The target is RelE, an addiction module toxin from the Parcubacteria group, and the binder was an 88-residue minibinder. Every structure and binding outcome described here came from computational prediction, not from measurement.

Target sequence: MNWKIDFSASSLKFLKQNNLEEHFIIDKIKLALRKFKGENININLKKLSGEWEGFYRIRSGRMRIIIEFQFRKNRAHIEEIDWRGNVYK

Starting binder: MTTLERFGLMSNEQLAEKFSKYKADALELAKTSESKANLEAAAKYAEEQKTALLNGEISHRDGKIALRKVLMIIERVKAPSIDVNPDQ

Predicted complex (target, then binder):
């Protein structure tokens, strides 16, 4: 079952600034999708609420990834990527 | 900073200016895009939400969420999505 992944402009900027390729993030998205299917995947994935309804957070090392999953459309949008705990402090 | 966080720092008037800008962007893209109908719908939505925001019919919170929806449509047309098979 194929998914379409797109990146916000800010997330693409983050990847360029940190010399990271899109596939680095896509691999983590694949793990999240497998976990949603019921596989026993060890990934730090949290569903968000409030104004963030429909969004999830993946934490991988110091990296935080905010993703909107549209399960009806098999689309994932990478909203933001940043380093945990330092961006706004 | 997420898009919603950036929009959260804007006044209703600044959000309205962005609605106008993104409406214009969507209509310009619609001239040459295979997604013409979707872009024209986004432009109409942008104008309706701008009016609702300035008239107090929607909150600042709902206005920034609406503005993000318009921006996402524009960005998706401009940037290619990546097809992924999660089993590979």
């Amino acid at each position: 079952m194929n998914w379409k992944i797109d990146f916000s402009a800010s997330s693409l900027k983050f990847l360029k600034q940190n010399n990271l390729e899109e596939h680095f993030i896509i691999d983590k998205i694949k793990l999240a999708l497998r976990k949603f299917k019921g596989e026993n995947i060890n990934i730090n994935l949290k569903k968000l609420s409030g104004e963030w309804e429909g969004f999830y957070r993946i934490r991988s090392g110091r990296m935080r990834i905010i993703i909107e999953f549209q399960f009806r459309k098999n689309r994932a949008h990478i909203e933001e990527i940043d380093w945990r705990g330092n961006v706004y402090k | 900073m997420t898009t919603l966080e950036r929009f959260g720092l804007m006044s209703n008037e600044q959000l309205a200016e962005k609605f106008s800008k993104y409406k214009a962007d969507a209509l310009e893209l619609a001239k040459t895009s295979e997604s013409k109908a979707n872009l024209e719908a986004a432009a109409k939505y942008a104008e309706e939400q701008k009016t609702a925001l300035l008239n107090g019919e929607i909150s600042h919170r709902d206005g920034k969420i609406a503005l993000r929806k318009v921006l996402m449509i524009i960005e998706r047309v401009k940037a290619p999505s990546i097809d992924v098979n999660p089993d590979q």

The site spanned the target's first strand (W3 to F7), a neighboring helix (E22 to K37), and a patch combining aromatic W52 and F55 with acidic E51, E68 and E79. The binder paired its own strand with the target's and brought its first and fourth helices against the patch. This starting design was the initial baseline.

The first design substituted M to R at position 72, and predicted binding was unchanged. Methionine in the fourth helix had packed on target H77. Arginine kept that contact and added a salt bridge to target E68, without evident benefit. The baseline stayed.

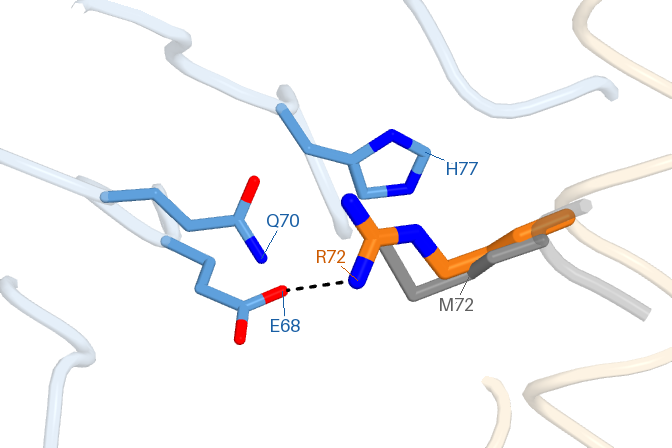
M to R at position 72 near target E68, Q70 and H77, with the old side chain gray, the new one orange and target residues blue. These views use one predicted model apiece and draw its polar contacts as dashes; the text follows the consensus of the predictions, so the two can differ.

With L to V at position 4, the design ranked far worse and was dropped. Leucine in the first helix had packed on target W52, whereas the variant had no reliable pose. Shorter, beta-branched valine may have reached the ring poorly or destabilized the helix.

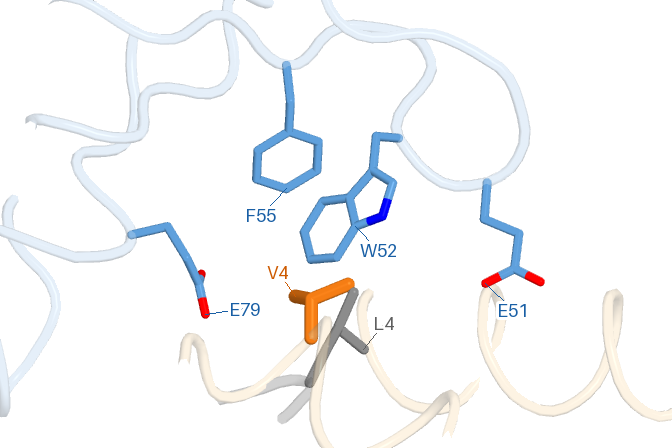
L to V at position 4, with target E51, W52, F55 and E79.

Substituting I to H at position 82 improved the modelled interface. Isoleucine in the binder's strand had made a backbone hydrogen bond with target I5 and packed on target E22 and I26. Histidine kept these, reached target F7 and hydrogen-bonded to E22, so a polar ring seemed to suit this partly greasy, partly acidic spot. This became the baseline.

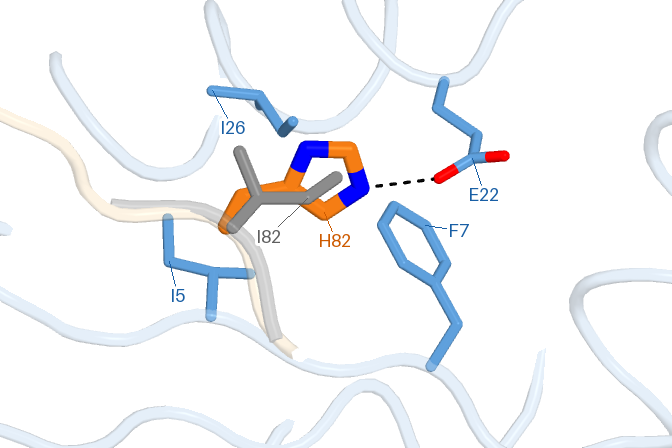
I to H at position 82, with target I5, F7, E22 and I26.

The next design combined R to F at position 61, S to Y at 81, D to Y at 83 and V to F at 84. Predicted binding was sharply reduced, and no dependable pose emerged. Binder R61 and S81 had only grazed the target, but D83 had formed a salt bridge with target K4, and V84 had nestled against target I5, I26 and K30. The new rings may have crowded the strand, though no single substitution could be blamed. None was kept.

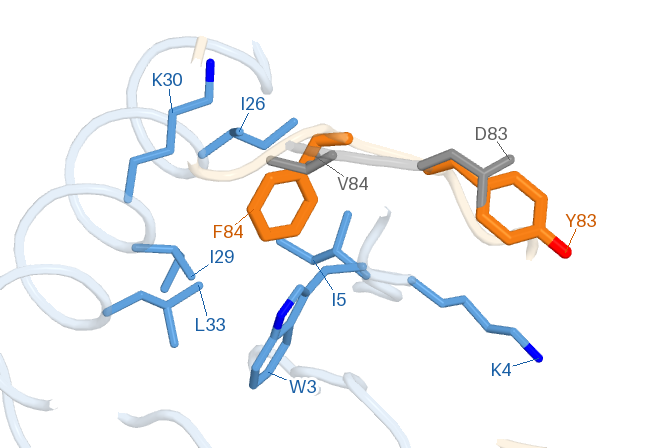
V to F at position 84 and D to Y at 83, with target W3, K4, I5, I26, I29, K30 and L33.

Q to E at position 14, R to H at 68, H to I at 82 and P to I at 86 together ranked far worse and were discarded. Binder Q14 had no stable target contact, but R68 had formed salt bridges with target E68 and E79, H82 had bonded to target E22, and P86 had rested on target W3 and L33. The variant could not be placed with confidence, and the individual effects remained unresolved.

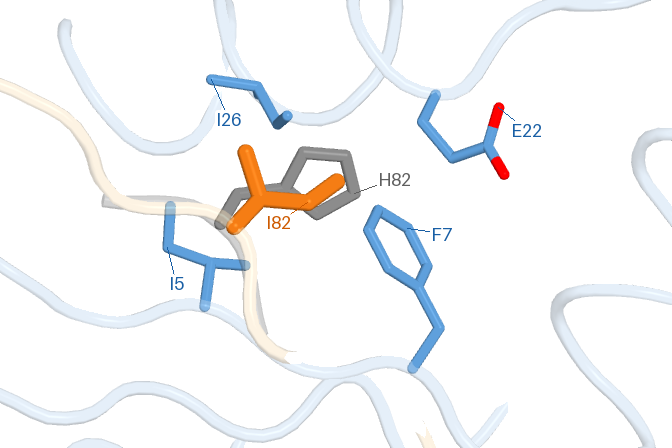
H to I at position 82, alongside target I5, F7, E22 and I26.

P to K at position 80 was expected to help. Proline, at the start of the binder's strand, had made no lasting contact and has no backbone NH to donate. Lysine made a backbone hydrogen bond with target F7, packed on target L12 and formed a salt bridge with target E22, plausibly extending the strand pairing while adding a matching charge. The binder's N-terminus also shifted its hydrogen bonds from target E79 to E80 and D82. The baseline now carried K80 and H82.

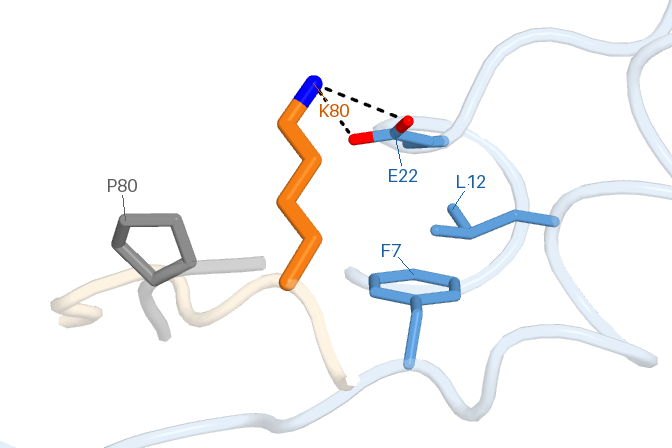
P to K at position 80, with target F7, L12 and E22.

After T to I at position 2, R to A at 68, E to G at 75 and S to T at 81, the modelled interface deteriorated severely. In the baseline, binder T2 and R68 had packed on target W52, E75 had hydrogen-bonded to target A9 and S10, and S81 to target D6. No credible pose remained. Trimming side chains and putting glycine in a helix may both have contributed, and the set was rejected.

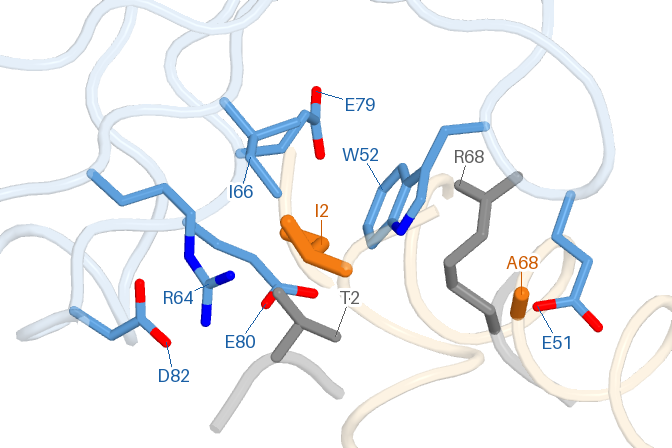
T to I at position 2 and R to A at 68, overlaid on the baseline pose, with target E51, W52, R64, I66, E79, E80 and D82.

A design with T to Y at position 3, E to T at 5, K to S at 64 and E to M at 75 was expected to hurt binding badly. The original residues had all made polar contacts: binder T3 with target E80, E5 with target R64, K64 with target E51, and E75 with target A9 and S10. Their combined loss might explain the uncertain pose. The baseline was retained.

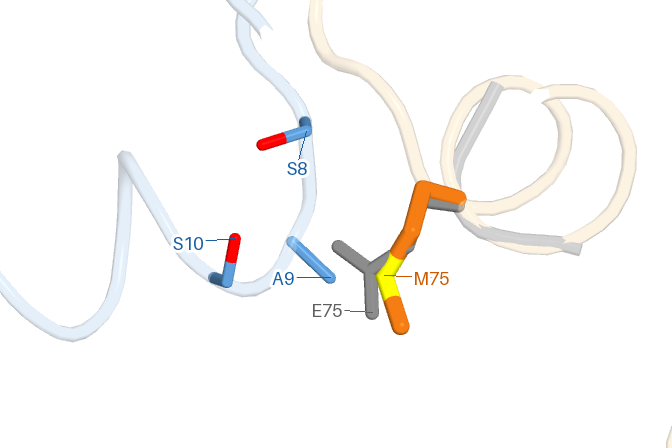
E to M at position 75, with target S8, A9 and S10.

M to L at position 1, K to N at 64, E to K at 75 and K to E at 78 ranked much worse as a group. Binder L1 lacked methionine's backbone bond to target D82, and N64 lost the salt bridge to target E51. Binder K75 still bonded to target S10 but exchanged the backbone bonds to A9 and S10 for one to target E79. Position 78 only brushed target A9 either way. Contacts gained elsewhere apparently did not compensate, and nothing was carried forward.

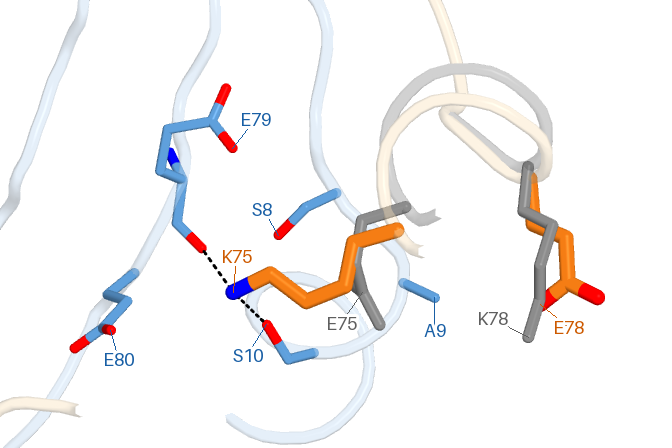
E to K at position 75 and K to E at 78, with target S8, A9, S10, E79 and E80.

Predicted binding held level with E to Q at position 75. Glutamine kept glutamate's hydrogen bonds to the backbone of target A9 and S10, suggesting that the negative charge was dispensable. The baseline kept E75.

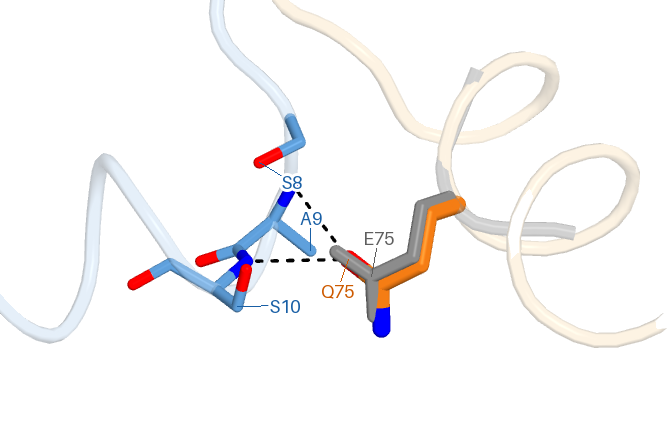
E to Q at position 75, with target S8, A9 and S10.

A to G at position 79 ranked about the same and was not adopted. Both residues, in the loop before the binder's strand, lay only loosely against target F7 and S8. Binder E75 gained a backbone-to-backbone bond with target A9, while E5 lost its salt bridge to target R64.

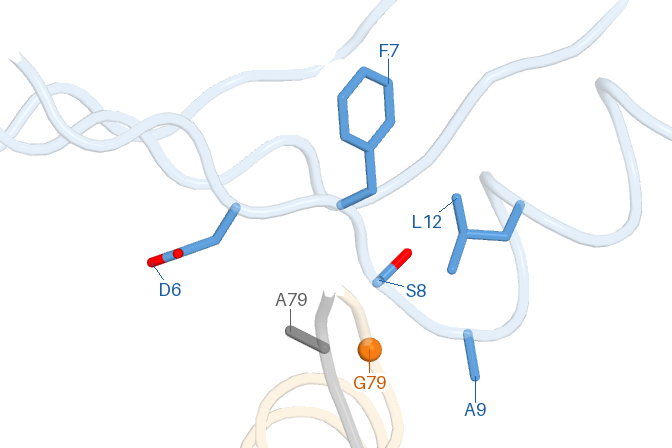
A to G at position 79, with target D6, F7, S8, A9 and L12.

Combining R to Q at position 68, M to R at 72, E to Q at 75 and A to G at 79 improved predicted binding. Binder Q68 still packed on target W52. Where methionine had only packed on target E79, R72 added a salt bridge to it and lay against target F55. Binder Q75 bonded backbone to backbone with target A9, perhaps eased by the flexible G79, which itself made little contact. Three of these substitutions had been neutral alone on earlier baselines and Q68 was never isolated, so the gain belonged to the combination. All four entered the baseline.

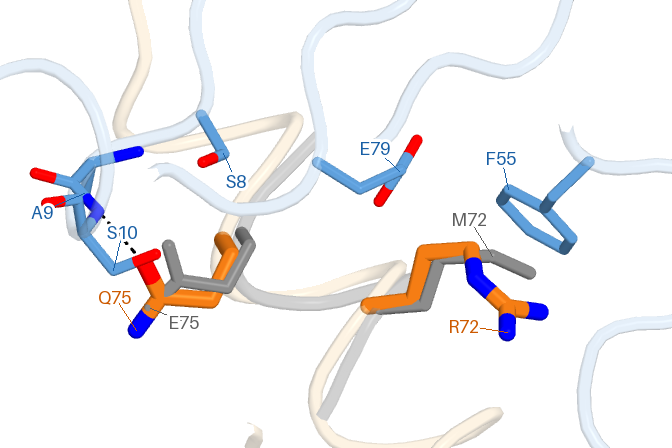
E to Q at position 75 and M to R at 72, with target S8, A9, S10, F55 and E79.

Reverting H to I at position 82 left the ranking essentially unchanged. Isoleucine lost the hydrogen bond to target E22 but kept the strand pairing and now also packed on target F7. Histidine's earlier advantage thus seemed to depend on context, possibly because binder K80 now engaged E22. The baseline kept H82.

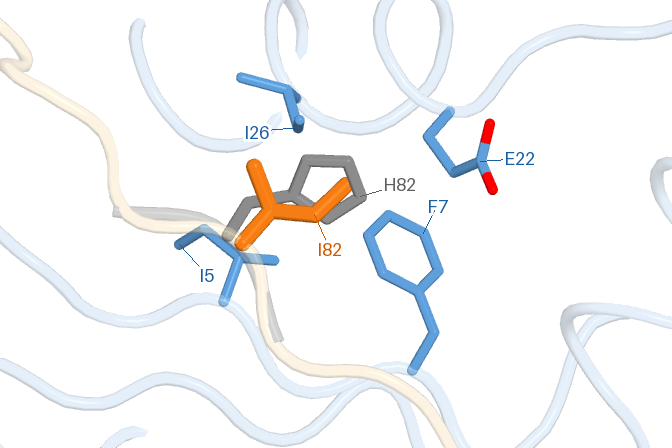
H to I at position 82, set against target I5, F7, E22 and I26.

E to M at position 5 greatly reduced predicted binding and was dropped. Glutamate in the first helix had formed a salt bridge with target R64, while methionine found no steady partner. Binder T2 also lost target W52, so the charge pair may have helped seat the N-terminus.

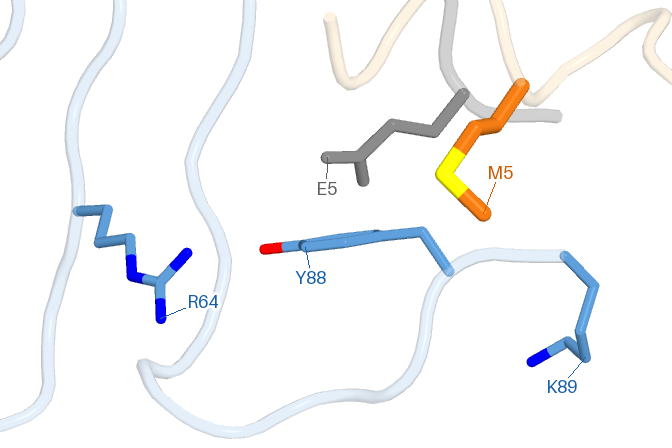
E to M at position 5, with target R64, Y88 and K89.

I to M at position 65, Q to N at 75, V to Y at 84 and Q to M at 88 made no appreciable difference to the ranking. Binder M65 still packed on target E51, and N75 kept the backbone bond with target A9 but lost that to S10. Binder Y84 preserved strand pairing and traded packing on target I26 for W3 and L33, showing that a ring could fit here. Position 88 went from marginal contact to none that persisted, and binder D87 lost its salt bridge to target K37. The baseline stood.

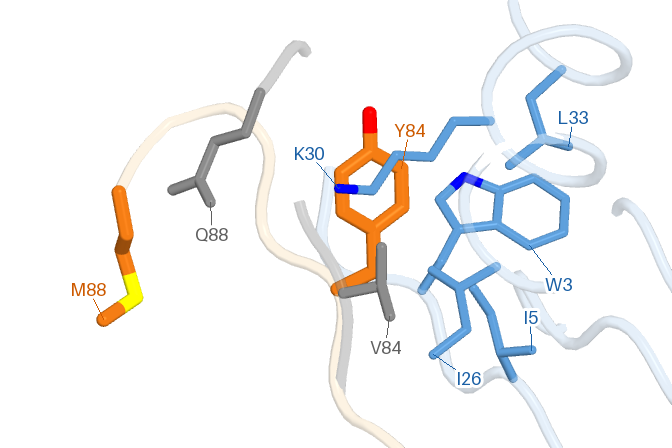
V to Y at position 84 and Q to M at 88, with target W3, I5, I26, K30 and L33.

The modelled interface deteriorated greatly with R to G at position 76. Arginine had formed salt bridges with target E68 and E79 and packed on target H77, all of which glycine lost. Binder R72 picked up E68 and H77 but left target F55. The missing charge and a looser fourth helix were both plausible causes, and R76 was retained.

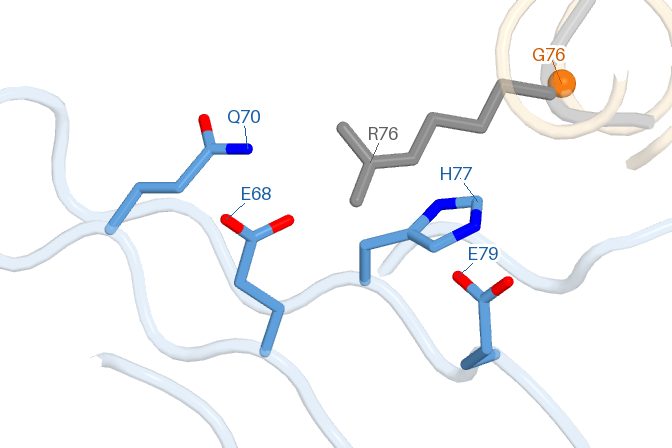
R to G at position 76, with target E68, Q70, H77 and E79.

L to Q at position 4 ranked far worse and was not kept. Like leucine, glutamine packed on target E51 and W52, and it even added hydrogen bonds to both, although binder T2 and K64 lost nearby packing. Together with the valine result, this suggested a need for both leucine's shape and its nonpolar character.

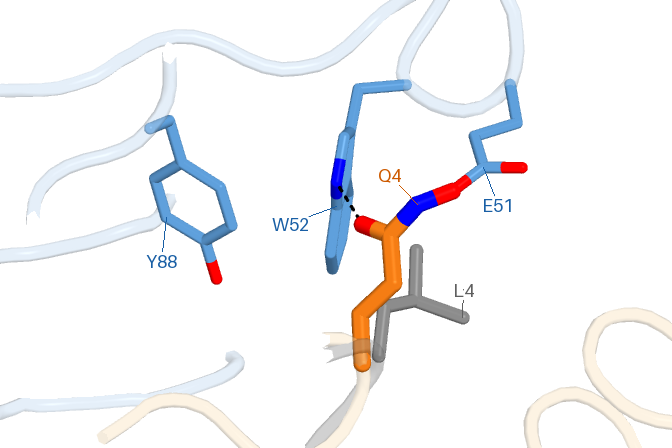
L to Q at position 4, with target E51, W52 and Y88.

The best design overall carried Q68, R72, Q75, G79, K80 and H82. It ranked far better than the start, with a confidently predicted interface.

Final binder: MTTLERFGLMSNEQLAEKFSKYKADALELAKTSESKANLEAAAKYAEEQKTALLNGEISHRDGKIALQKVLRIIQRVKGKSHDVNPDQ

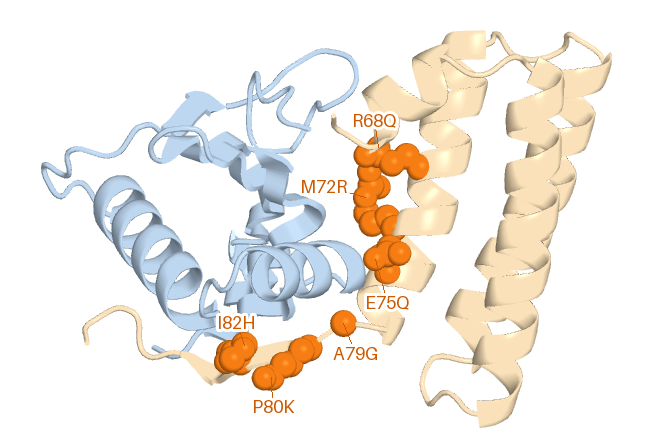
The final complex, with the target pale blue, the binder pale orange and side chains that differ from the start as orange spheres.

For this target, the predictions favored a binder strand paired with target W3, I5 and F7, with lysine at binder position 80 facing target E22. Position 82 accepted histidine or, in the later background, isoleucine, and position 84 accepted valine or, among other substitutions, tyrosine. On the helices, the clearest preferences were leucine at 4 against target W52, glutamate at 5 against target R64, and arginine at 76 against target E68 and E79. Glutamine at 68, arginine at 72, glutamine at 75 and glycine at 79 were favored as a set. The predictions argued against proline at 80, a shorter or polar residue at 4, and removing the charged side chains at 5 or 76. Additional hydrogen bonds or salt bridges did not by themselves ensure better predicted binding.